Scientist: This site on a bacterial cold-shock protein mixes acidic and basic side chains with exposed aromatic rings and loop backbone. How does an antibody Fv meet all of those at once?

The target is: MSTGTVKFFSETKGFGFITPSEGKDLFFHVSQIQGHEPRDGDKVEFEVGESQKGPCAINVQVVD

The starting design is: VH: EVQLVQSGAEVKKPGESLKISCKGSGYTFTNYKIGWVRQMPGKGLEWMGMIDNYDSRTYYSEKFKVQVTISADKSISTAYLQWSSLKASDTAMYYCARASYSGGKPKFYWGQGTLVTVSS VL: DIVMTQTPLSLSVTPGQPASISCRSSQSLLGFLGNNLLHWYLQKPGQSPQLLIYEASNRDSGVPDRFSGSGSGTDFTLKISRVEAEDVGVYYCMQSEERPLTFGQGTKVEIK

Predicted structure:
Amino acid sequence: MSTGTVKFFSETKGFGFITPSEGKDLFFHVSQIQGHEPRDGDKVEFEVGESQKGPCAINVQVVD
Amino acid sequence: EVQLVQSGAEVKKPGESLKISCKGSGYTFTNYKIGWVRQMPGKGLEWMGMIDNYDSRTYYSEKFKVQVTISADKSISTAYLQWSSLKASDTAMYYCARASYSGGKPKFYWGQGTLVTVSS
Amino acid sequence: DIVMTQTPLSLSVTPGQPASISCRSSQSLLGFLGNNLLHWYLQKPGQSPQLLIYEASNRDSGVPDRFSGSGSGTDFTLKISRVEAEDVGVYYCMQSEERPLTFGQGTKVEIK
């Protein structure tokens, strides 16, 4: 389980990016959001998954 | 246990307003989204839109964007679907669903449906 | 919006015989993770929809193994190897790749 901060989330497009504690920004798709949807700047927990373009975030959950 | 209980069936005339409800229980209401789905008589399912109950942000499909209003009252764990002026074409079954993913799996919890009949 | 087209719209099946339902999408449902964001639901008479198959081919827990899903990209198939009386209802494909979520028109399955 990794942590990071939501760089942005587009409600209309259904995707966003997370800035993890270390490393490059990670893409996430709305189908990987658990519960309520994040806002820009929210702290999140996630797992690192793999895509054809490299690491991404899956099982994204907003934390307080 | 997660439950969504919708308000009862409605019979209305064209031009009347209507607000139907979906009350959630067995979970923390503000942690999840509620979506609304229309099923016209003898027709398929259509997502209308959803509300994120944490901050009341709404998203509508383009088809429904100006036709209905989705809202919620967090204090009573209830989401609403509202028309300001009903049309006969609004006759349908309306479902609410707690829209959530578990590992990408879209296994939602559904209300029992509210039948809305609009006739002249 | 992604248009989902099901064929056939109606099936009348003798008990114990197979059934096959096709779903075609107007654009690829292959998601960022290489998974197909295509799901199958059954709405039994008088009931809310229930999930059968998620991500094209994975059965939800409790779904009998006579149900199987296949396909990728824009073409998907749901098969019932031997239709039983409890399988009657309307089957829908749904995509979750793009907002808004959209369903196919539905395929009504009846026992003959």

Colleague: We can follow that mutation by mutation. Every structure and binding outcome here is a computational estimate, and none is measured. Numbering is sequential along each chain. Binder residues are marked heavy or light, and all others belong to the target.

Scientist: Heavy Tyr59, in CDR-H2, has no stable contact with the target. What happens to binding in the heavy Y59L variant?

Colleague: It is predicted to rise, so the mutation stays. The leucine rests against target Glu11, while heavy Arg57 stops packing there. A smaller, branched side chain may fit this loop more easily.

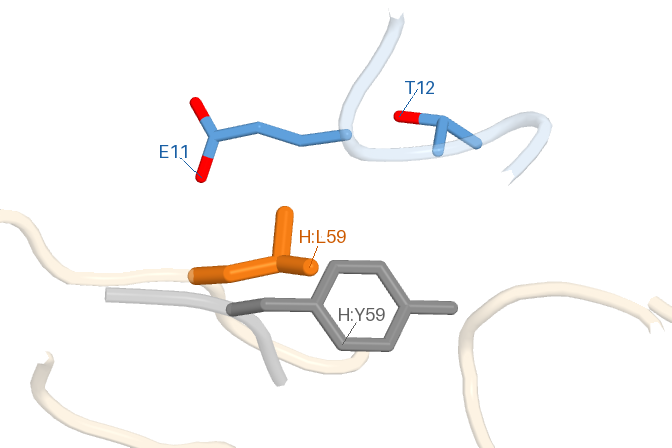
Heavy Y59L near target Glu11 and Thr12, with the old side chain gray, the new one orange and target residues blue. These views use one predicted model apiece and draw its polar contacts as dashes; only those that persist from model to model count as bonds in the text.

Scientist: Heavy Tyr54 lies against His36, and light Leu37, in CDR-L1, grazes His29. Does heavy Y54H + light L37F bind less well than the best design so far?

Colleague: No, it is predicted to bind better, and both mutations carry forward. Heavy His54 keeps the His36 contact, and light Phe37 covers His29 and Ser31. The broader ring may help, though neither mutation is tried alone.

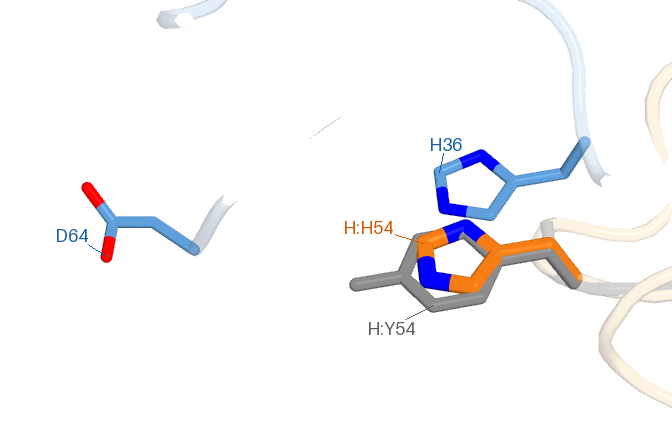
Heavy Y54H beside target His36 and Asp64.

Scientist: Heavy Tyr32, in CDR-H1, now lacks a consistent contact, and light Glu97, in CDR-L3, hydrogen-bonds to His29 through its backbone. Does heavy Y32S + light E97T outperform the best design so far?

Colleague: Yes, in the predictions, and both are kept. Light Thr97 retains the backbone bond, and heavy Ser32 brushes His36. Heavy Asn31 gains contact with Gly35 and a bond to the His36 backbone, though light Glu98 loses its Lys13 salt bridge. The smaller serine may let its neighbor settle in.

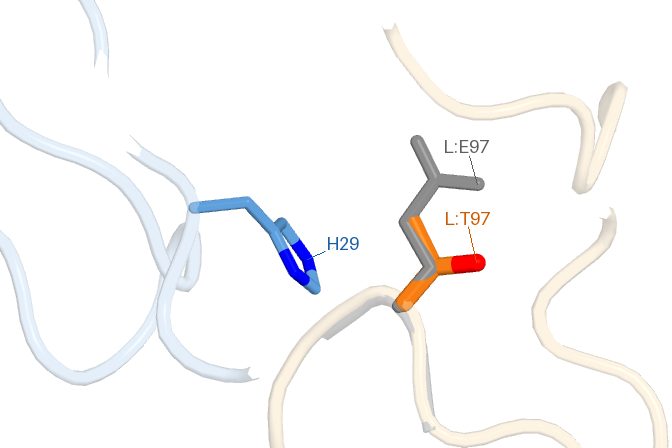
Light E97T beside target His29.

Scientist: Heavy His54 touches His36. Light Arg99 bonds to the Glu11 and Thr12 backbones and forms a salt bridge with Glu37. Assess whether heavy H54L + light R99K damages binding.

Colleague: It does: predicted binding suffers badly, and the pair is dropped. No reliable bound arrangement emerges, so contacts cannot explain the loss.

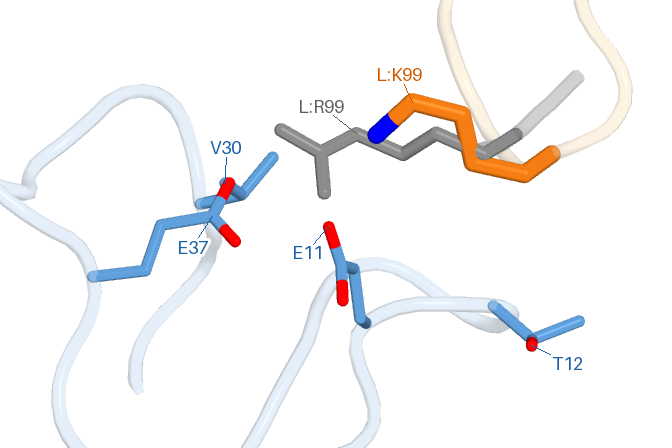
Light R99K with target Glu11, Thr12, Val30 and Glu37.

Scientist: Heavy Asp55, in CDR-H2, pairs with Arg39, as light Arg99 does with Glu37. Would heavy D55E + light R99Q disrupt binding?

Colleague: Yes, modelled binding falls sharply. Heavy Glu55 keeps its salt bridge, but light Gln99 holds only the Thr12 backbone bond. Heavy Asp52 and heavy Arg57 also lose backbone bonds to the target. Removing a positive charge beside Glu37 is one plausible cause.

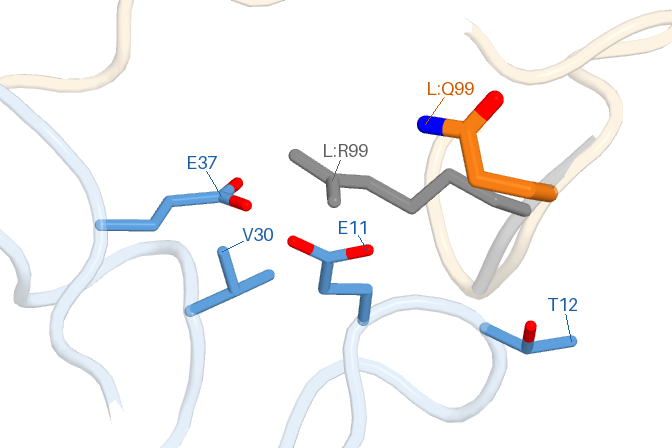
Light R99Q with target Glu11, Thr12, Val30 and Glu37.

Scientist: Heavy D55F + light E98D replaces that Arg39 partner and a glutamate lying against Lys13. Does it weaken or strengthen the grip?

Colleague: It greatly weakens the predicted grip. Light Asp98 gains a salt bridge to Lys13, and heavy Phe55 touches His36 and Arg39. Those gains probably cannot repay taking an acidic partner from Arg39.

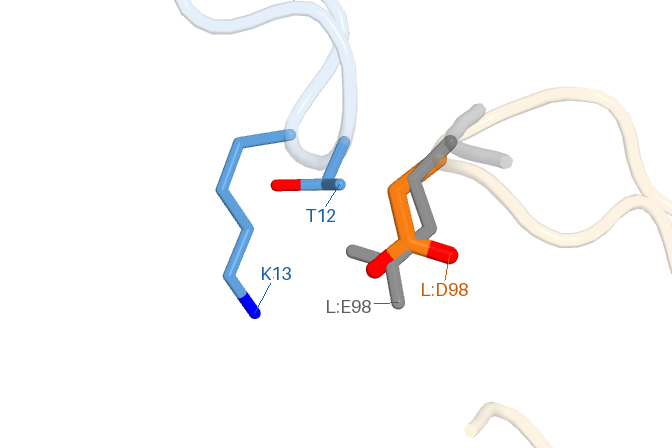
Light E98D beside target Thr12 and Lys13.

Scientist: Heavy Asp52 touches His36 and bonds to the Glu37 backbone, despite their like charges. Light Phe32 lies against Phe27, Ser51 and Lys53. What happens with heavy D52T + light F32I?

Colleague: Binding is expected to go down. Heavy Thr52 loses the bond and only skims His36, while light Ile32 trades Lys53 for Cys56. The aspartate's hydrogen bond may be worth its repulsion, or the flat ring may fit better.

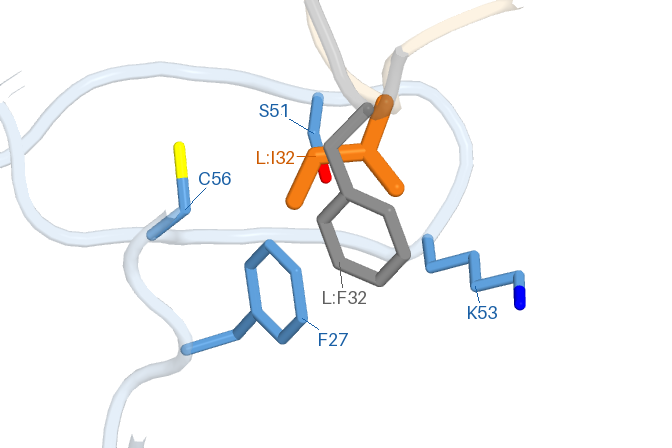
Light F32I among target Phe27, Ser51, Lys53 and Cys56.

Scientist: Heavy His54 meets His36, and light Glu98 meets Lys13. Does heavy H54T + light E98W bind less well than the best design so far?

Colleague: Yes, far less well by prediction. Both replacements keep those partners, and heavy Arg57 loses its bond to the Pro38 backbone. Losing a negative charge near Lys13 may matter, but the contacts hardly explain so large a drop.

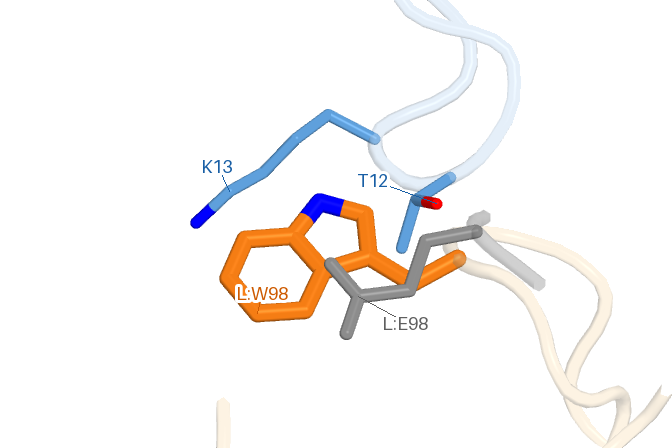
Light E98W beside target Thr12 and Lys13.

Scientist: Heavy H54Y + light F37G changes the ring against His36 and the one over His29 and Ser31. Does it outperform the best design so far?

Colleague: No, it is predicted to underperform by a wide margin. Heavy Tyr54 still reaches His36, but light Gly37 makes no lasting contact. Glycine probably leaves a gap and loosens the loop, though the tyrosine could contribute.

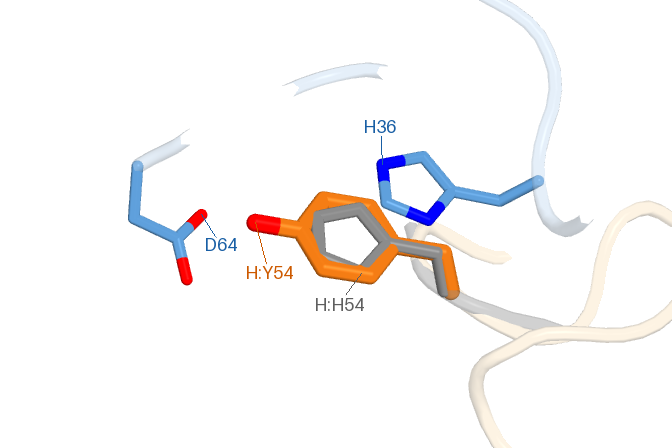
Heavy H54Y beside target His36 and Asp64.

Scientist: Heavy Ala99, in CDR-H3, has no regular target contact, while light Phe37 covers His29 and Ser31. Assess whether heavy A99E + light F37H damages binding.

Colleague: It doesn't. Predicted binding improves, making this the best design so far. Light His37 keeps only His29, and heavy Glu99 finds no steady partner. Heavy Asp52 gains a salt bridge to Arg39, heavy Gly104 bonds to the Ser31 backbone, and the light Phe32 backbone switches from Gln52 to Ser51. Heavy Arg57 loses its backbone bonds. The benefit may come indirectly, from loops shifting.

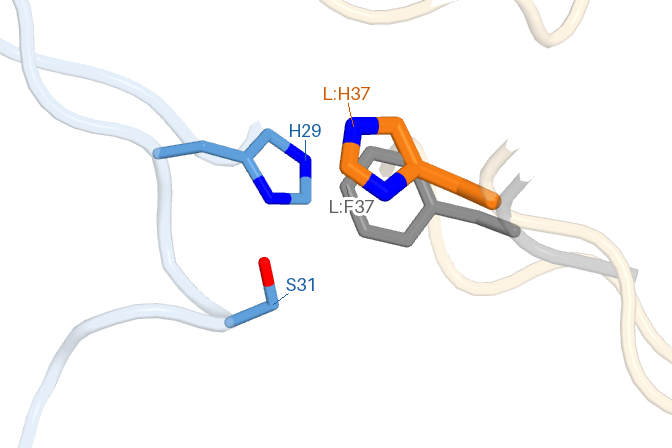
Light F37H beside target His29 and Ser31.

Scientist: Heavy Lys33, in CDR-H1, and light Arg99 both form salt bridges with Glu37. Would heavy K33T + light R99K disrupt binding?

Colleague: Yes, severely in the predictions. Heavy Thr33 scarcely reaches Glu37. Light Lys99 keeps its salt bridge but misses the Glu11 backbone. Both losses could matter.

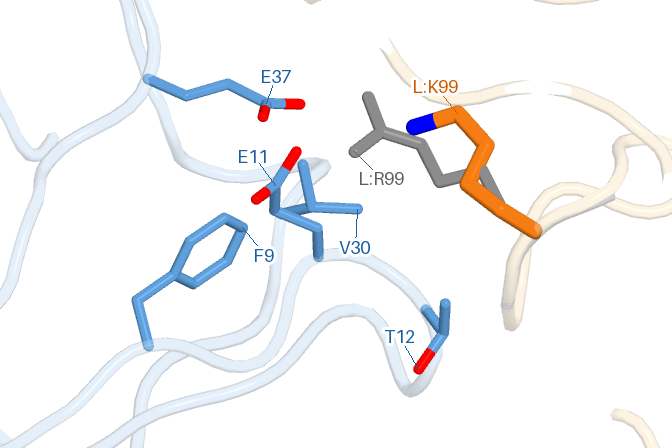
Light R99K with target Phe9, Glu11, Thr12, Val30 and Glu37.

Scientist: Heavy Leu59 now rests on Glu11 and Thr12, and light His37 on His29. Does heavy L59Y + light H37F weaken or strengthen the grip?

Colleague: It weakens the computed grip. Those contacts persist, and the tyrosine adds a hydrogen bond to Thr12. However, heavy Asp52 loses Arg39 and light Phe32 loses its Ser51 bond, so the cost may lie elsewhere in the interface.

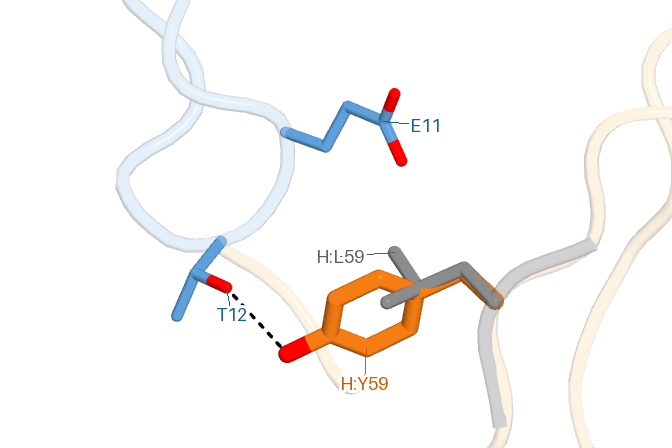
Heavy L59Y beside target Glu11 and Thr12.

Scientist: Heavy Asp52 engages His36, Glu37 and Arg39, and light Phe32 sits among Phe27, Ser51, Lys53 and Cys56. What happens with heavy D52N + light F32Q?

Colleague: Predicted binding goes down. Heavy Asn52 keeps just the Glu37 backbone bond, and light Gln32 packs against Phe27 alone, with a backbone bond to Gln52. Lost charge pairing and thinner packing are both plausible reasons.

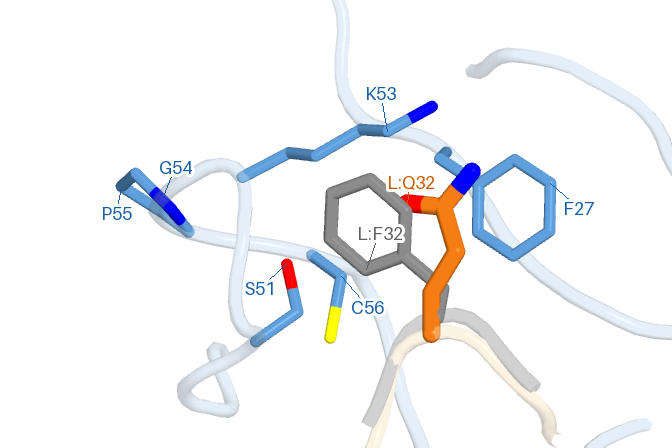
Light F32Q among target Phe27, Ser51, Lys53, Gly54, Pro55 and Cys56.

Scientist: Heavy Asn31 touches Gly35 and bonds to the His36 backbone, while heavy Met50 grazes Glu37. Does heavy N31H + heavy M50N bind less well than the best design so far?

Colleague: Yes, less well as modelled. Heavy His31 makes only a backbone bond with His36, and heavy Asn50 has no stable contact. Heavy Lys33 gains a Glu11 salt bridge, but heavy Asp52 lets go of His36 and Glu37, suggesting a poorer fit along that loop.

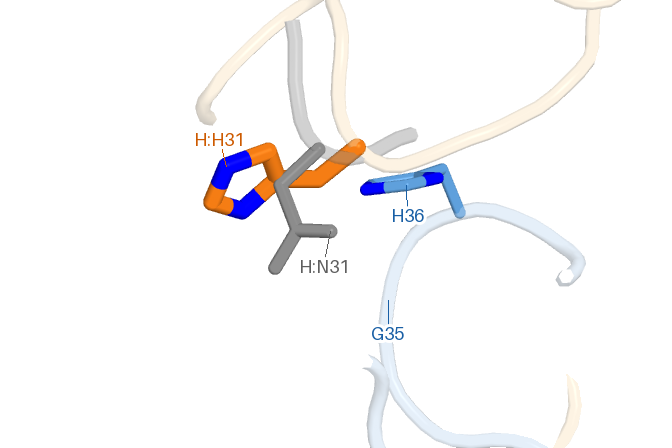
Heavy N31H beside target Gly35 and His36.

Scientist: Heavy Leu59 contacts Glu11 and Thr12, and heavy Gly103, in CDR-H3, skims Ser31, Gln32 and Asn59. Does heavy L59Y + heavy G103E outperform the best design so far?

Colleague: No, it is expected to underperform. The glutamate only brushes Gln32 and Asn59. The tyrosine again bonds to Thr12, and again heavy Asp52 loses Arg39 and light Phe32 its Ser51 bond. That repetition points toward the tyrosine without isolating it.

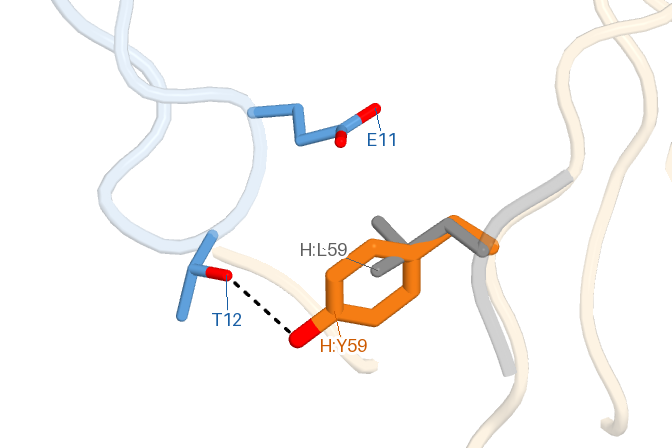
Heavy L59Y with target Glu11 and Thr12.

Scientist: Light Arg99 links Glu37 with the Glu11 and Thr12 backbones. Assess whether light R99K alone damages binding.

Colleague: It does: predicted binding suffers greatly, so arginine stays. Lysine keeps the Glu37 salt bridge and Thr12 bond but loses Glu11, and light Phe32 loses its Ser51 bond. Charge alone seems insufficient. Arginine's broad guanidinium group can probably serve several partners in a way lysine cannot.

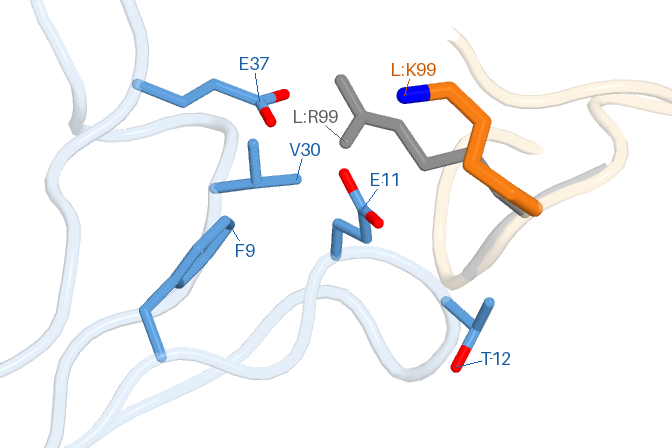
Light R99K among target Phe9, Glu11, Thr12, Val30 and Glu37.

Scientist: Which design comes out best overall?

Colleague: The one carrying heavy Y32S + Y54H + Y59L + A99E and light L37H + E97T. It is predicted to bind far better than the start, with a confidently modelled interface.

Its sequence is: VH: EVQLVQSGAEVKKPGESLKISCKGSGYTFTNSKIGWVRQMPGKGLEWMGMIDNHDSRTLYSEKFKVQVTISADKSISTAYLQWSSLKASDTAMYYCARESYSGGKPKFYWGQGTLVTVSS VL: DIVMTQTPLSLSVTPGQPASISCRSSQSLLGFLGNNHLHWYLQKPGQSPQLLIYEASNRDSGVPDRFSGSGSGTDFTLKISRVEAEDVGVYYCMQSTERPLTFGQGTKVEIK

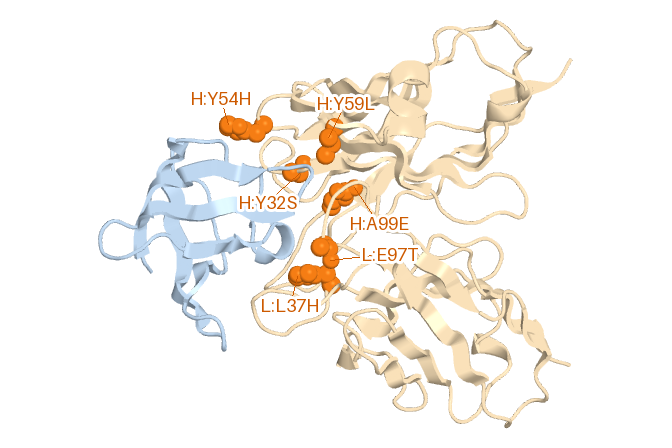
The whole final complex, with the target pale blue, the binder pale orange and side chains that differ from the start as orange spheres.

Scientist: What does this target want from a binder?

Colleague: The predictions most clearly favor arginine at light 99, joining Glu37 to the Glu11 backbone. They also favor leucine over tyrosine at heavy 59, against Glu11 and Thr12.

The rest comes from paired mutations and is less certain. The charged patch appears to suit lysine at heavy 33 for Glu37 and aspartates at heavy 52 and 55 for Arg39. Heavy Asn31 and heavy His54 flank His36, light His37 meets His29, light Glu98 lies against Lys13, and light Phe32 covers the surface around Phe27.

The predictions argue against stripping those charges, cutting light 37 down to glycine, or treating lysine as a stand-in for arginine. They also favor judging the whole interface, since a new hydrogen bond or salt bridge can come with greater losses elsewhere.